# A minibinder against a mycobacterial SnoaL-like protein

The target was a SnoaL-like domain-containing protein from Mycobacteriaceae, possibly one domain of a longer chain.

Target sequence: MRPVGSSLHCFPPRPAPRAALPQYFFLSGWPTVRSVESPDPAGTGVVERYLQCLAAHDWDGLAGTIADDGLTREGPFRDVIEGKAEYLDYLRRVLTELPGHRLEVQRVSHVDAGRCYVELTEAFDIDGATRRWPECILFERGGDGLISHISVFFKQGR

The target's site combined helix residues (Tyr90, Arg93, Val94, Glu97), strand residues (Arg78, Asp79, Phe124, Ile126, Arg131, Trp133, Phe154) and loop residues (Phe77, Leu98, Asp127, Gly157, Arg158), mixing hydrophobic side chains with charged ones. A 63-residue minibinder met it with its second and third helices.

Starting binder sequence: EKSPKEEILALLEEVLASGKPKRPEEILEEVYRKMMKSKNFAKLMPYFLLLMDELIEIIRKRQ

The predicted pose of the binder on its target:
């Protein structure tokens, strides 16, 4: 039996409307917009596969979800990485030292054919305690269906 | 010999000493970018995340 809440749902983020786009798209008093039909699972499966590979530290599988040219990854500290190879090297360096690293996906929201927002919590063990970092990631896919842009947003800690 | 916190604070001191007053989040971004270039990046990064609120407070008091 598969977990139900880990993918394929579109929800407007509540705290984000104050920091984000004009209100007519994102507040609870405004219509929630989603596509008339569900995104094609094969087309949206790229983001889900990316998340599976990231969680498993399957760098070869993860590489297969990312465009060979033109990847831009914007991190939560306005740290920008250009290029697939550079991004994979970054991930290897960061995640090799994180005991207990795992992802808990809460929602996957396919906005249109090329954009997908994922709400998740990253967790890892630091000094004998589990620390949790809730975040949102925007994925954009190019014409080849592979990921070409990643933007990571942390929720403020509390 | 330095703890991860001490290394991060040293990076913060470098950023504060080399620049004009800026918003705390801009200082944090500069610290993170310097940290990314460190051979110890992977060990420091989790502690940077844990210490962000404390770093913001230090920056506010030092500016």
């Amino acid at each position: 039996m598969r977990p139900v809440g880990s993918s394929l749902h579109c929800f407007p983020p509540r705290p984000a409307p104050r920091a984000a786009l004009p209100q007519y798209f994102f507040l609870s008093g405004w219509p929630t917009v989603r596509s008339v039909e569900s995104p094609d699972p094969a087309g949206t499966g790229v983001v889900e596969r990316y998340l599976q590979c990231l969680a498993a530290h399957d760098w070869d599988g993860l590489a297969g979800t990312i465009a060979d040219d033109g990847l831009t990854r914007e991190g939560p500290f306005r740290d920008v990485i250009e290029g697939k190879a550079e991004y994979l090297d970054y991930l290897r360096r960061v995640l090799t030292e994180l005991p207990g690293h795992r992802l808990e996906v809460q929602r996957v929201s396919h906005v249109d054919a090329g954009r997908c927002y994922v709400e998740l919590t990253e967790a890892f063990d630091i000094d004998g305690a589990t620390r949790r970092w809730p975040e949102c990631i925007l994925f954009e896919r190019g014409g080849d269906g592979l990921i070409s842009h990643i933007s990571v947003f942390f929720k403020q800690g509390r | 010999e330095k703890s991860p916190k001490e290394e991060i604070l040293a990076l913060l001191e470098e950023v504060l000493a080399s620049g004009k007053p800026k918003r705390p989040e801009e200082i944090l971004e500069e610290v993170y970018r310097k940290m990314m270039k460190s051979k110890n990046f992977a060990k420091l990064m989790p502690y940077f995340l844990l210490l962000m609120d404390e770093l913001i407070e230090i920056i506010r008091k030092r500016q």

All structures and binding effects here were computed, not measured, and could be mistaken. Each trial altered the working design, meaning the best one so far. Substituted residues always belong to the binder.

## Helix 3 and the target's aromatic residues

Trial 1 changed Phe48 to Tyr and Leu49 to Ala. Both original residues touched the target's Phe77, and Leu49 also reached Trp133 and Phe154. The variant's predicted affinity came out behind the working design's. Tyr48 kept its contact, but Ala49 no longer reached Phe154, so the short side chain may have left this aromatic patch underfilled.

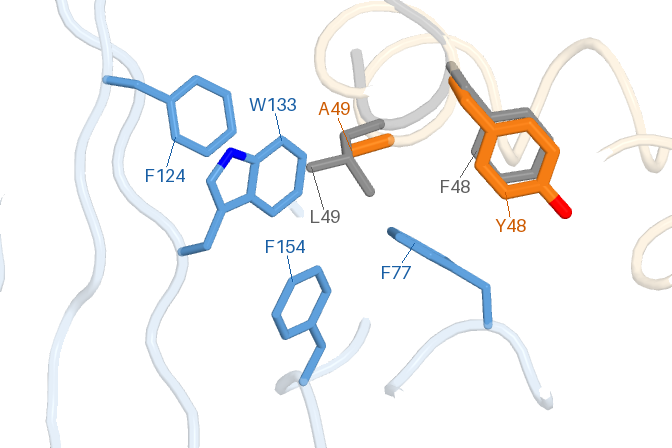
Leu49 to Ala and Phe48 to Tyr near Phe77, Trp133 and Phe154, with old side chains gray, new ones orange and target residues blue. Each close-up shows one of several predicted models, with close polar atoms joined by dashes; the text counts only contacts that most of the models share.

Trial 2 changed Phe41 to Leu, Ala42 to Leu and Leu49 to Ser. Besides Leu49's aromatic contacts, this involved Phe41 against the target's Tyr90 and Val94, and Ala42 against Glu97. The modelled interaction lost much of its strength. No reliable binding arrangement emerged, so contacts could not explain the loss, though a polar serine would plausibly suit aromatic surroundings poorly.

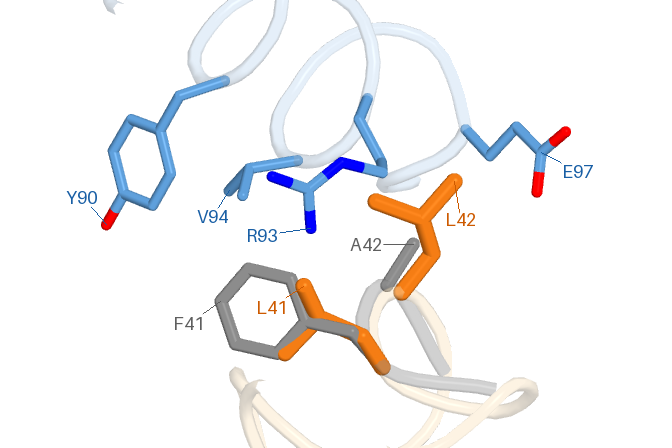
Ala42 to Leu and Phe41 to Leu near the target's Tyr90, Arg93, Val94 and Glu97.

## Phe77 and its surroundings

Trial 3 changed Glu29 to His and Arg33 to Phe. Glu29 lay against the target's Phe77 and formed a salt bridge with Arg78, while Arg33 only grazed them. The pair greatly loosened the predicted grip. His29 hydrogen-bonded to Phe77's backbone and touched Arg78, and Phe33 found no lasting partner. Losing the charge pair may have contributed.

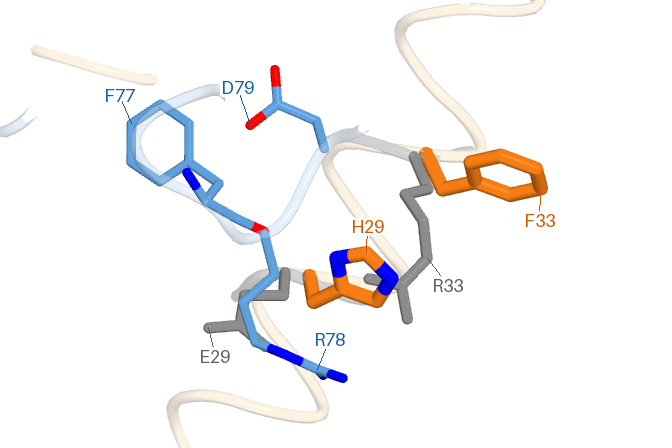
Glu29 to His and Arg33 to Phe near the target's Phe77, Arg78 and Asp79.

Trial 4 changed Leu49 to Phe, at the aromatic patch, and Leu50 to Ile, where leucine touched the target's Ile126, Arg131 and Trp133. Computed affinity fell behind the working design's. Both new residues kept the same partners, but the binder shifted. The bulkier ring may have needed extra room, though the contacts did not settle this.

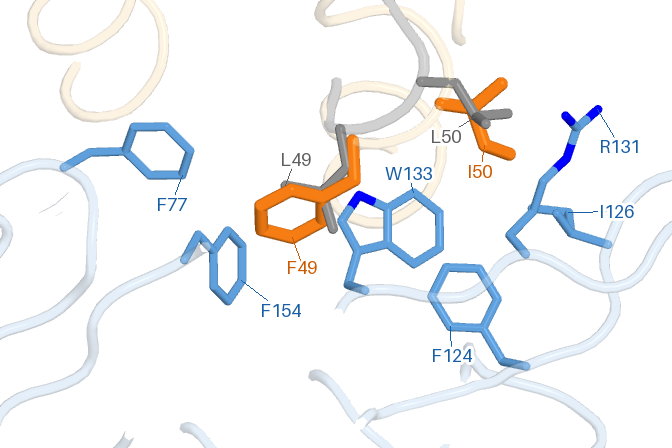
Leu49 to Phe and Leu50 to Ile among the target's Phe77, Ile126, Arg131, Trp133 and Phe154.

Trial 5 changed Met36 to Asn, Ala42 to Tyr and Met45 to Tyr. Met36 touched the target's Asp79 and Tyr90, with a backbone hydrogen bond to Arg93. Ala42 met Glu97, and Met45 brushed Val94 and Leu98. The predicted interaction weakened sharply. Asn36 lost steady contact, while in a shifted pose Tyr42 met Arg93, Val94 and Glu97, and Tyr45 met Phe77 and Val94. Two added rings may have displaced the helix.

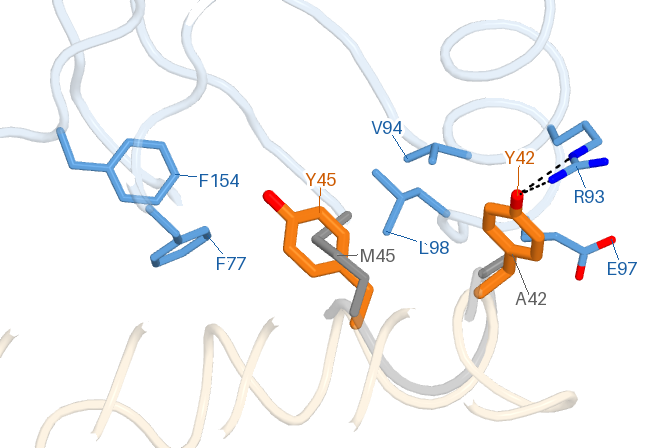
Ala42 to Tyr and Met45 to Tyr near the target's Phe77, Arg93, Val94 and Glu97.

Trial 6 changed Glu29 to Arg and Lys43 to Arg. Glu29 paired with the target's Arg78, and Lys43 scarcely reached Glu97. These substitutions loosened the modelled grip. Arg43 made no steady contact. Arg29 still touched Phe77 and Arg78, but put two positive charges together, probably replacing attraction with repulsion.

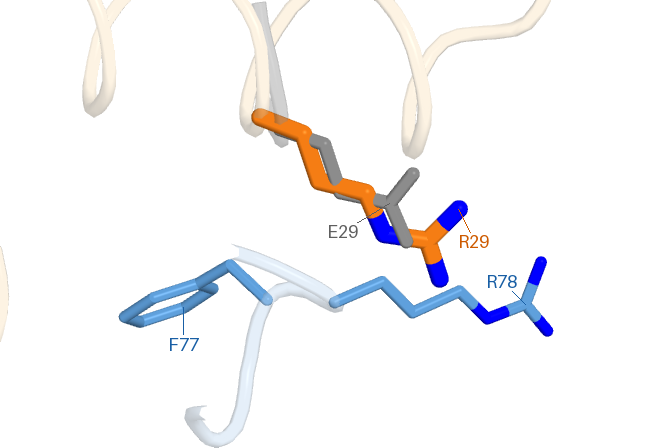
Glu29 to Arg beside the target's Phe77 and Arg78.

## The surface around Ile126

Trial 7 changed Phe41 to Pro, Pro46 to Ala and Tyr47 to Gln. Phe41 rested on the target's Tyr90 and Val94, Pro46 on Leu98 and Ile126, and Tyr47 on Ile126 and Asp127, hydrogen-bonding to the latter. Predicted affinity came out far behind. The binder moved, Pro41 only grazed Arg93, Ala46 kept just Ile126, and Gln47 had no stable partner. Removing two aromatic rings probably sacrificed substantial packing.

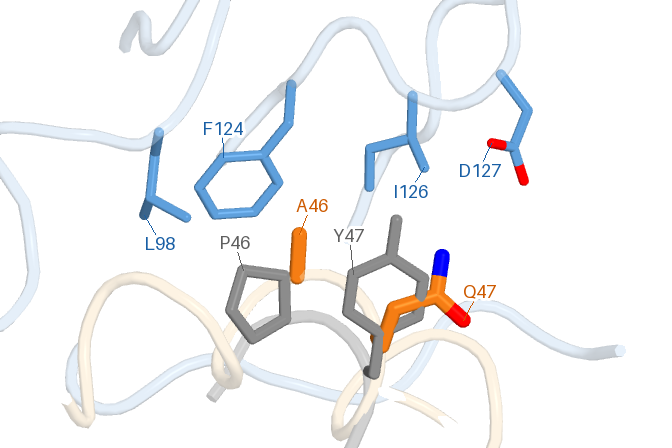
Pro46 to Ala and Tyr47 to Gln near the target's Leu98, Ile126 and Asp127.

Trial 8 changed Pro46 to Leu and Tyr47 to Phe, the same neighbors facing the target's Leu98, Ile126 and Asp127. The computed interaction lost strength. Leu46 additionally reached Phe124 and Trp133, but the pose shifted. Phe47, lacking a hydroxyl, only brushed Asp127, and the binder's Tyr32 lost its hydrogen bond to Tyr90. The extra hydrophobic contact apparently did not compensate.

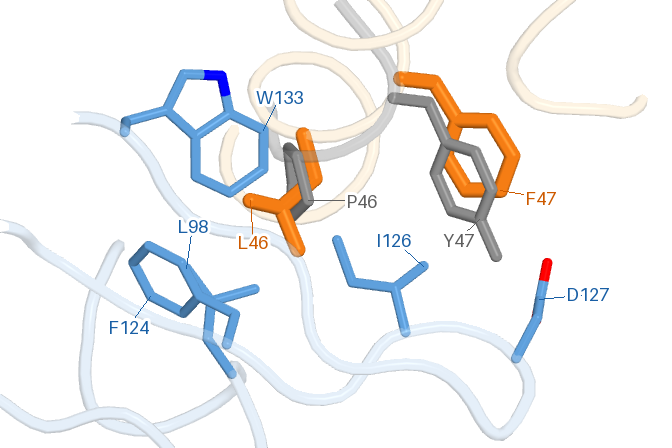
Pro46 to Leu and Tyr47 to Phe near the target's Leu98, Phe124, Ile126, Asp127 and Trp133.

Trial 9 changed Glu29 to Ser, Pro46 to Ala and Phe48 to Pro. The originals touched, respectively, the target's Phe77 and Arg78, Leu98 and Ile126, and Phe77. The predicted grip became much looser, and the complex could not be modelled with confidence. Proline lacks a backbone amide hydrogen and may have disrupted helix 3 at position 48, but its effect was not isolated.

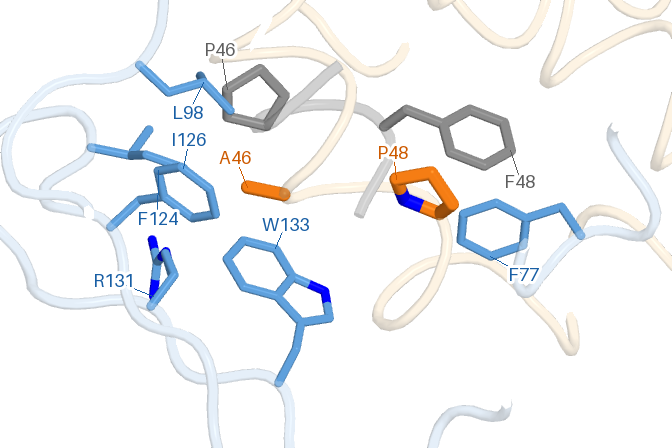
Pro46 to Ala and Phe48 to Pro near the target's Phe77, Leu98 and Ile126.

Trial 10 changed Tyr32 to His, Pro46 to Ala and Tyr47 to Lys. Tyr32 touched the target's Phe77 and Asp79 and hydrogen-bonded to Tyr90, while the other two covered Ile126. Modelled affinity trailed by a wide margin. His32 preserved those contacts, and Lys47 formed a salt bridge with Asp127. However, Lys47 left Ile126, Ala46 left Leu98, and the binder's Glu29 lost its salt bridge as Glu25 paired with Arg78. New charge pairs seemingly could not replace the lost packing.

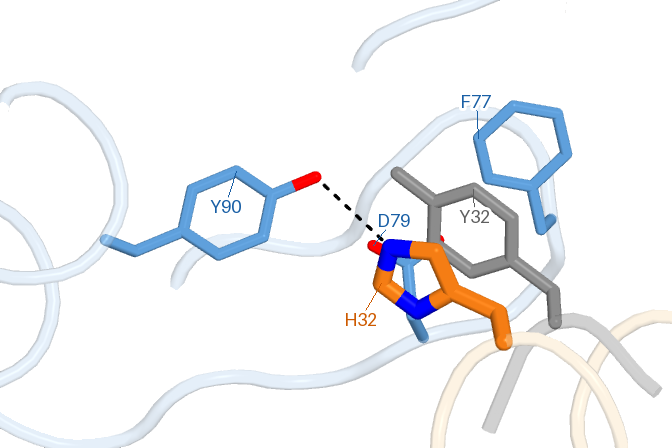
Tyr32 to His beside the target's Phe77, Asp79 and Tyr90.

## The strands and the Asp79 edge

Trial 11 changed Glu25 to Gln, Leu50 to Ile and Arg60 to Glu. Only Leu50 had steady target contacts, with Ile126, Arg131 and Trp133. The predicted interaction gained strength, and this variant became the working design. Ile50 touched Ile126 and Arg131, while Gln25 and Glu60 stayed uninvolved. Elsewhere, the binder's Arg33 engaged Asp79 and Phe77's backbone, and Met45 settled against Val94. These adjustments may have helped, but no single substitution could be credited, especially as Ile50 had also appeared in trial 4.

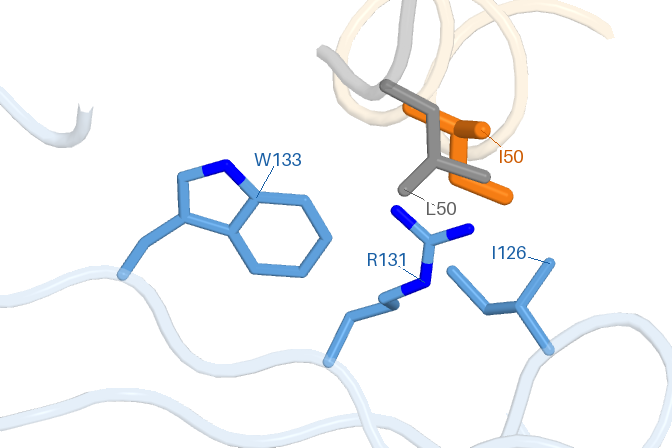
Leu50 to Ile beside the target's Ile126, Arg131 and Trp133.

Trial 12 changed Ile27 to Val and Tyr32 to His. Ile27 had no lasting target contact, whereas Tyr32 met Phe77, Asp79 and Tyr90. The computed grip was essentially unchanged, and neither substitution was kept. His32 retained Phe77 and Asp79 but lost the Tyr90 hydrogen bond, suggesting that bond was dispensable. The binder's Lys43 gained a salt bridge with Glu97, perhaps offsetting Arg33's lost contacts.

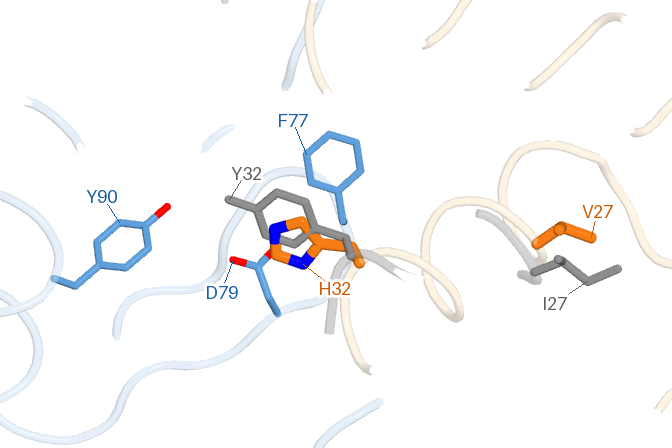
Tyr32 to His and Ile27 to Val, with the target's Phe77, Asp79 and Tyr90.

Trial 13 changed Glu29 to Gln and Pro46 to Val. Glu29 lay against the target's Phe77 and Arg78, and Pro46 against Leu98 and Ile126. Predicted affinity dropped far behind. Gln29 hydrogen-bonded to Phe77's backbone but left Arg78, and Val46 added Trp133 as the binder shifted. Either the missing negative charge or an altered helix shape could have been responsible.

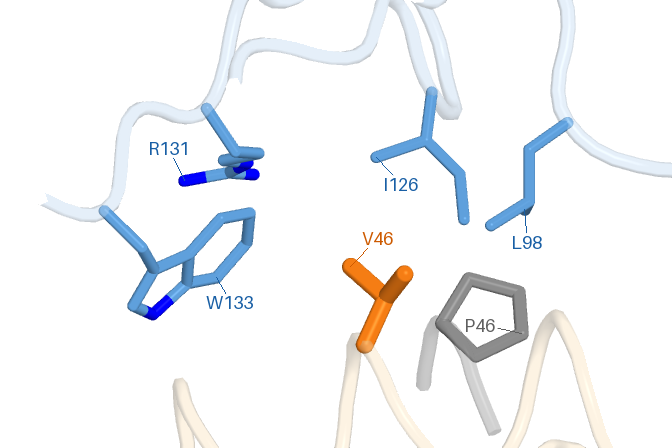
Pro46 to Val near the target's Leu98, Ile126, Arg131 and Trp133.

## The Tyr90 helix and the charged margins

Trial 14 changed Tyr32 to His and Phe41 to Trp. Tyr32 touched the target's Phe77 and Asp79 and bonded to Tyr90, while Phe41 rested on Tyr90 and Val94. The modelled interaction strengthened, and both substitutions entered the working design. His32 kept Phe77 and Asp79, and Trp41 extended its contacts to Arg93. The binder's Lys5 and Lys43 gained salt bridges with Asp127 and Glu97, respectively. Since His32 brought no gain in trial 12, tryptophan's broader ring was the likelier contributor, though it was never tested alone.

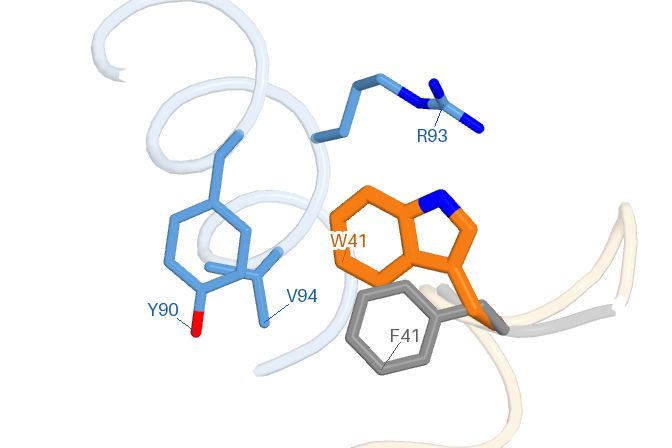
Phe41 to Trp against the target's Tyr90, Arg93 and Val94, with the old binder laid onto the new pose.

Trial 15 changed Glu29 to Val and His32 to Ile. Both originals touched the target's Phe77, with Glu29 also pairing with Arg78 and His32 meeting Asp79. The predicted grip loosened severely, leaving no trustworthy pose to inspect. Two branched hydrophobic residues may have been a poor match for this charged edge.

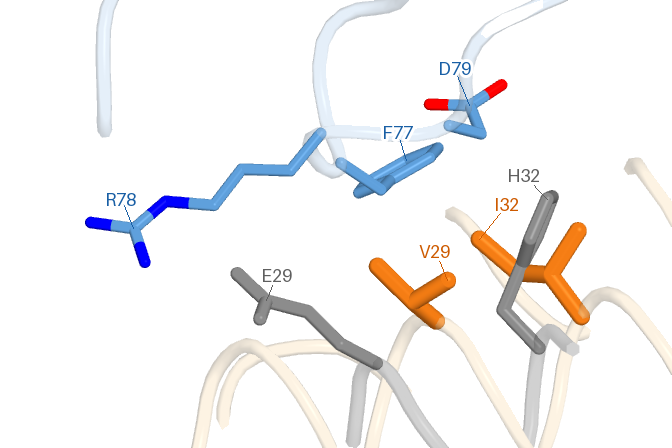
Glu29 to Val and His32 to Ile near the target's Phe77, Arg78 and Asp79.

Trial 16 changed Ala42 to Gly and Ile50 to Arg. Ala42 touched the target's Arg93, and Ile50 by now contacted Phe124, Ile126, Arg131 and Trp133. Computed affinity came out far behind. Gly42 made only faint contacts. Arg50 bonded to Ile126's backbone and paired with Asp127, but lost Phe124 and Trp133, while the binder's Lys5 lost Asp127. Trading hydrophobic packing for charge probably hurt, and glycine may have destabilized the helix.

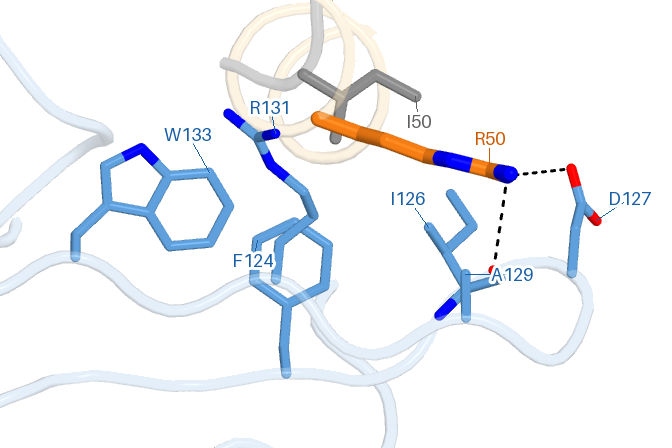
Ile50 to Arg near the target's Phe124, Ile126, Asp127, Arg131 and Trp133.

## The whole interface

The best design came from trial 14 and carried Gln25, His32, Trp41, Ile50 and Glu60. It had a confidently modelled interface and was predicted to bind far better than the starting design.

Final binder sequence: EKSPKEEILALLEEVLASGKPKRPQEILEEVHRKMMKSKNWAKLMPYFLILMDELIEIIEKRQ

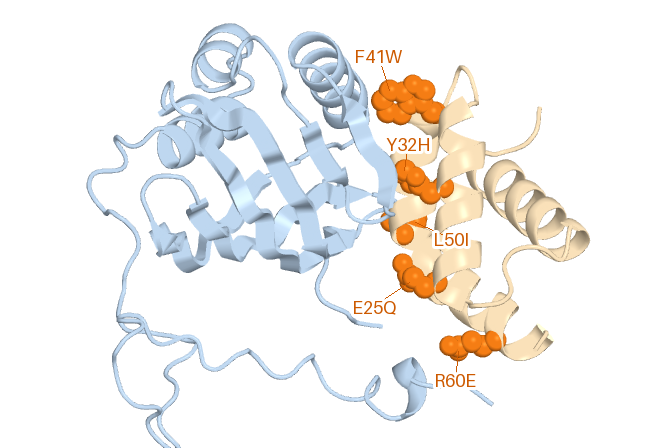
The final complex, with the target pale blue, the binder pale orange and side chains differing from the start as orange spheres.

The predictions favored a hydrophobic center on binder helix 3: leucine at 49 against the target's Phe77, Phe124, Trp133 and Phe154, supported by Phe48 and Met52, and a branched hydrophobic residue at 50. They also favored proline at 46, tyrosine at 47 over the target's Ile126, alanine at 42, and a large aromatic at 41 against Tyr90, Arg93 and Val94.

Around that center, they favored glutamate at 29 facing the target's Arg78 and a polar ring, histidine or tyrosine, at 32. Binder Lys5, Lys43, Asp53 and Glu57 supplied complementary charges for Asp127, Glu97 and Arg158. Because substitutions always came in groups, the cautions remained inferences: avoid placing positive charge beside the target's Arg78, shrinking or enlarging binder residue 49, introducing proline at 48, or giving up hydrophobic packing to gain a salt bridge.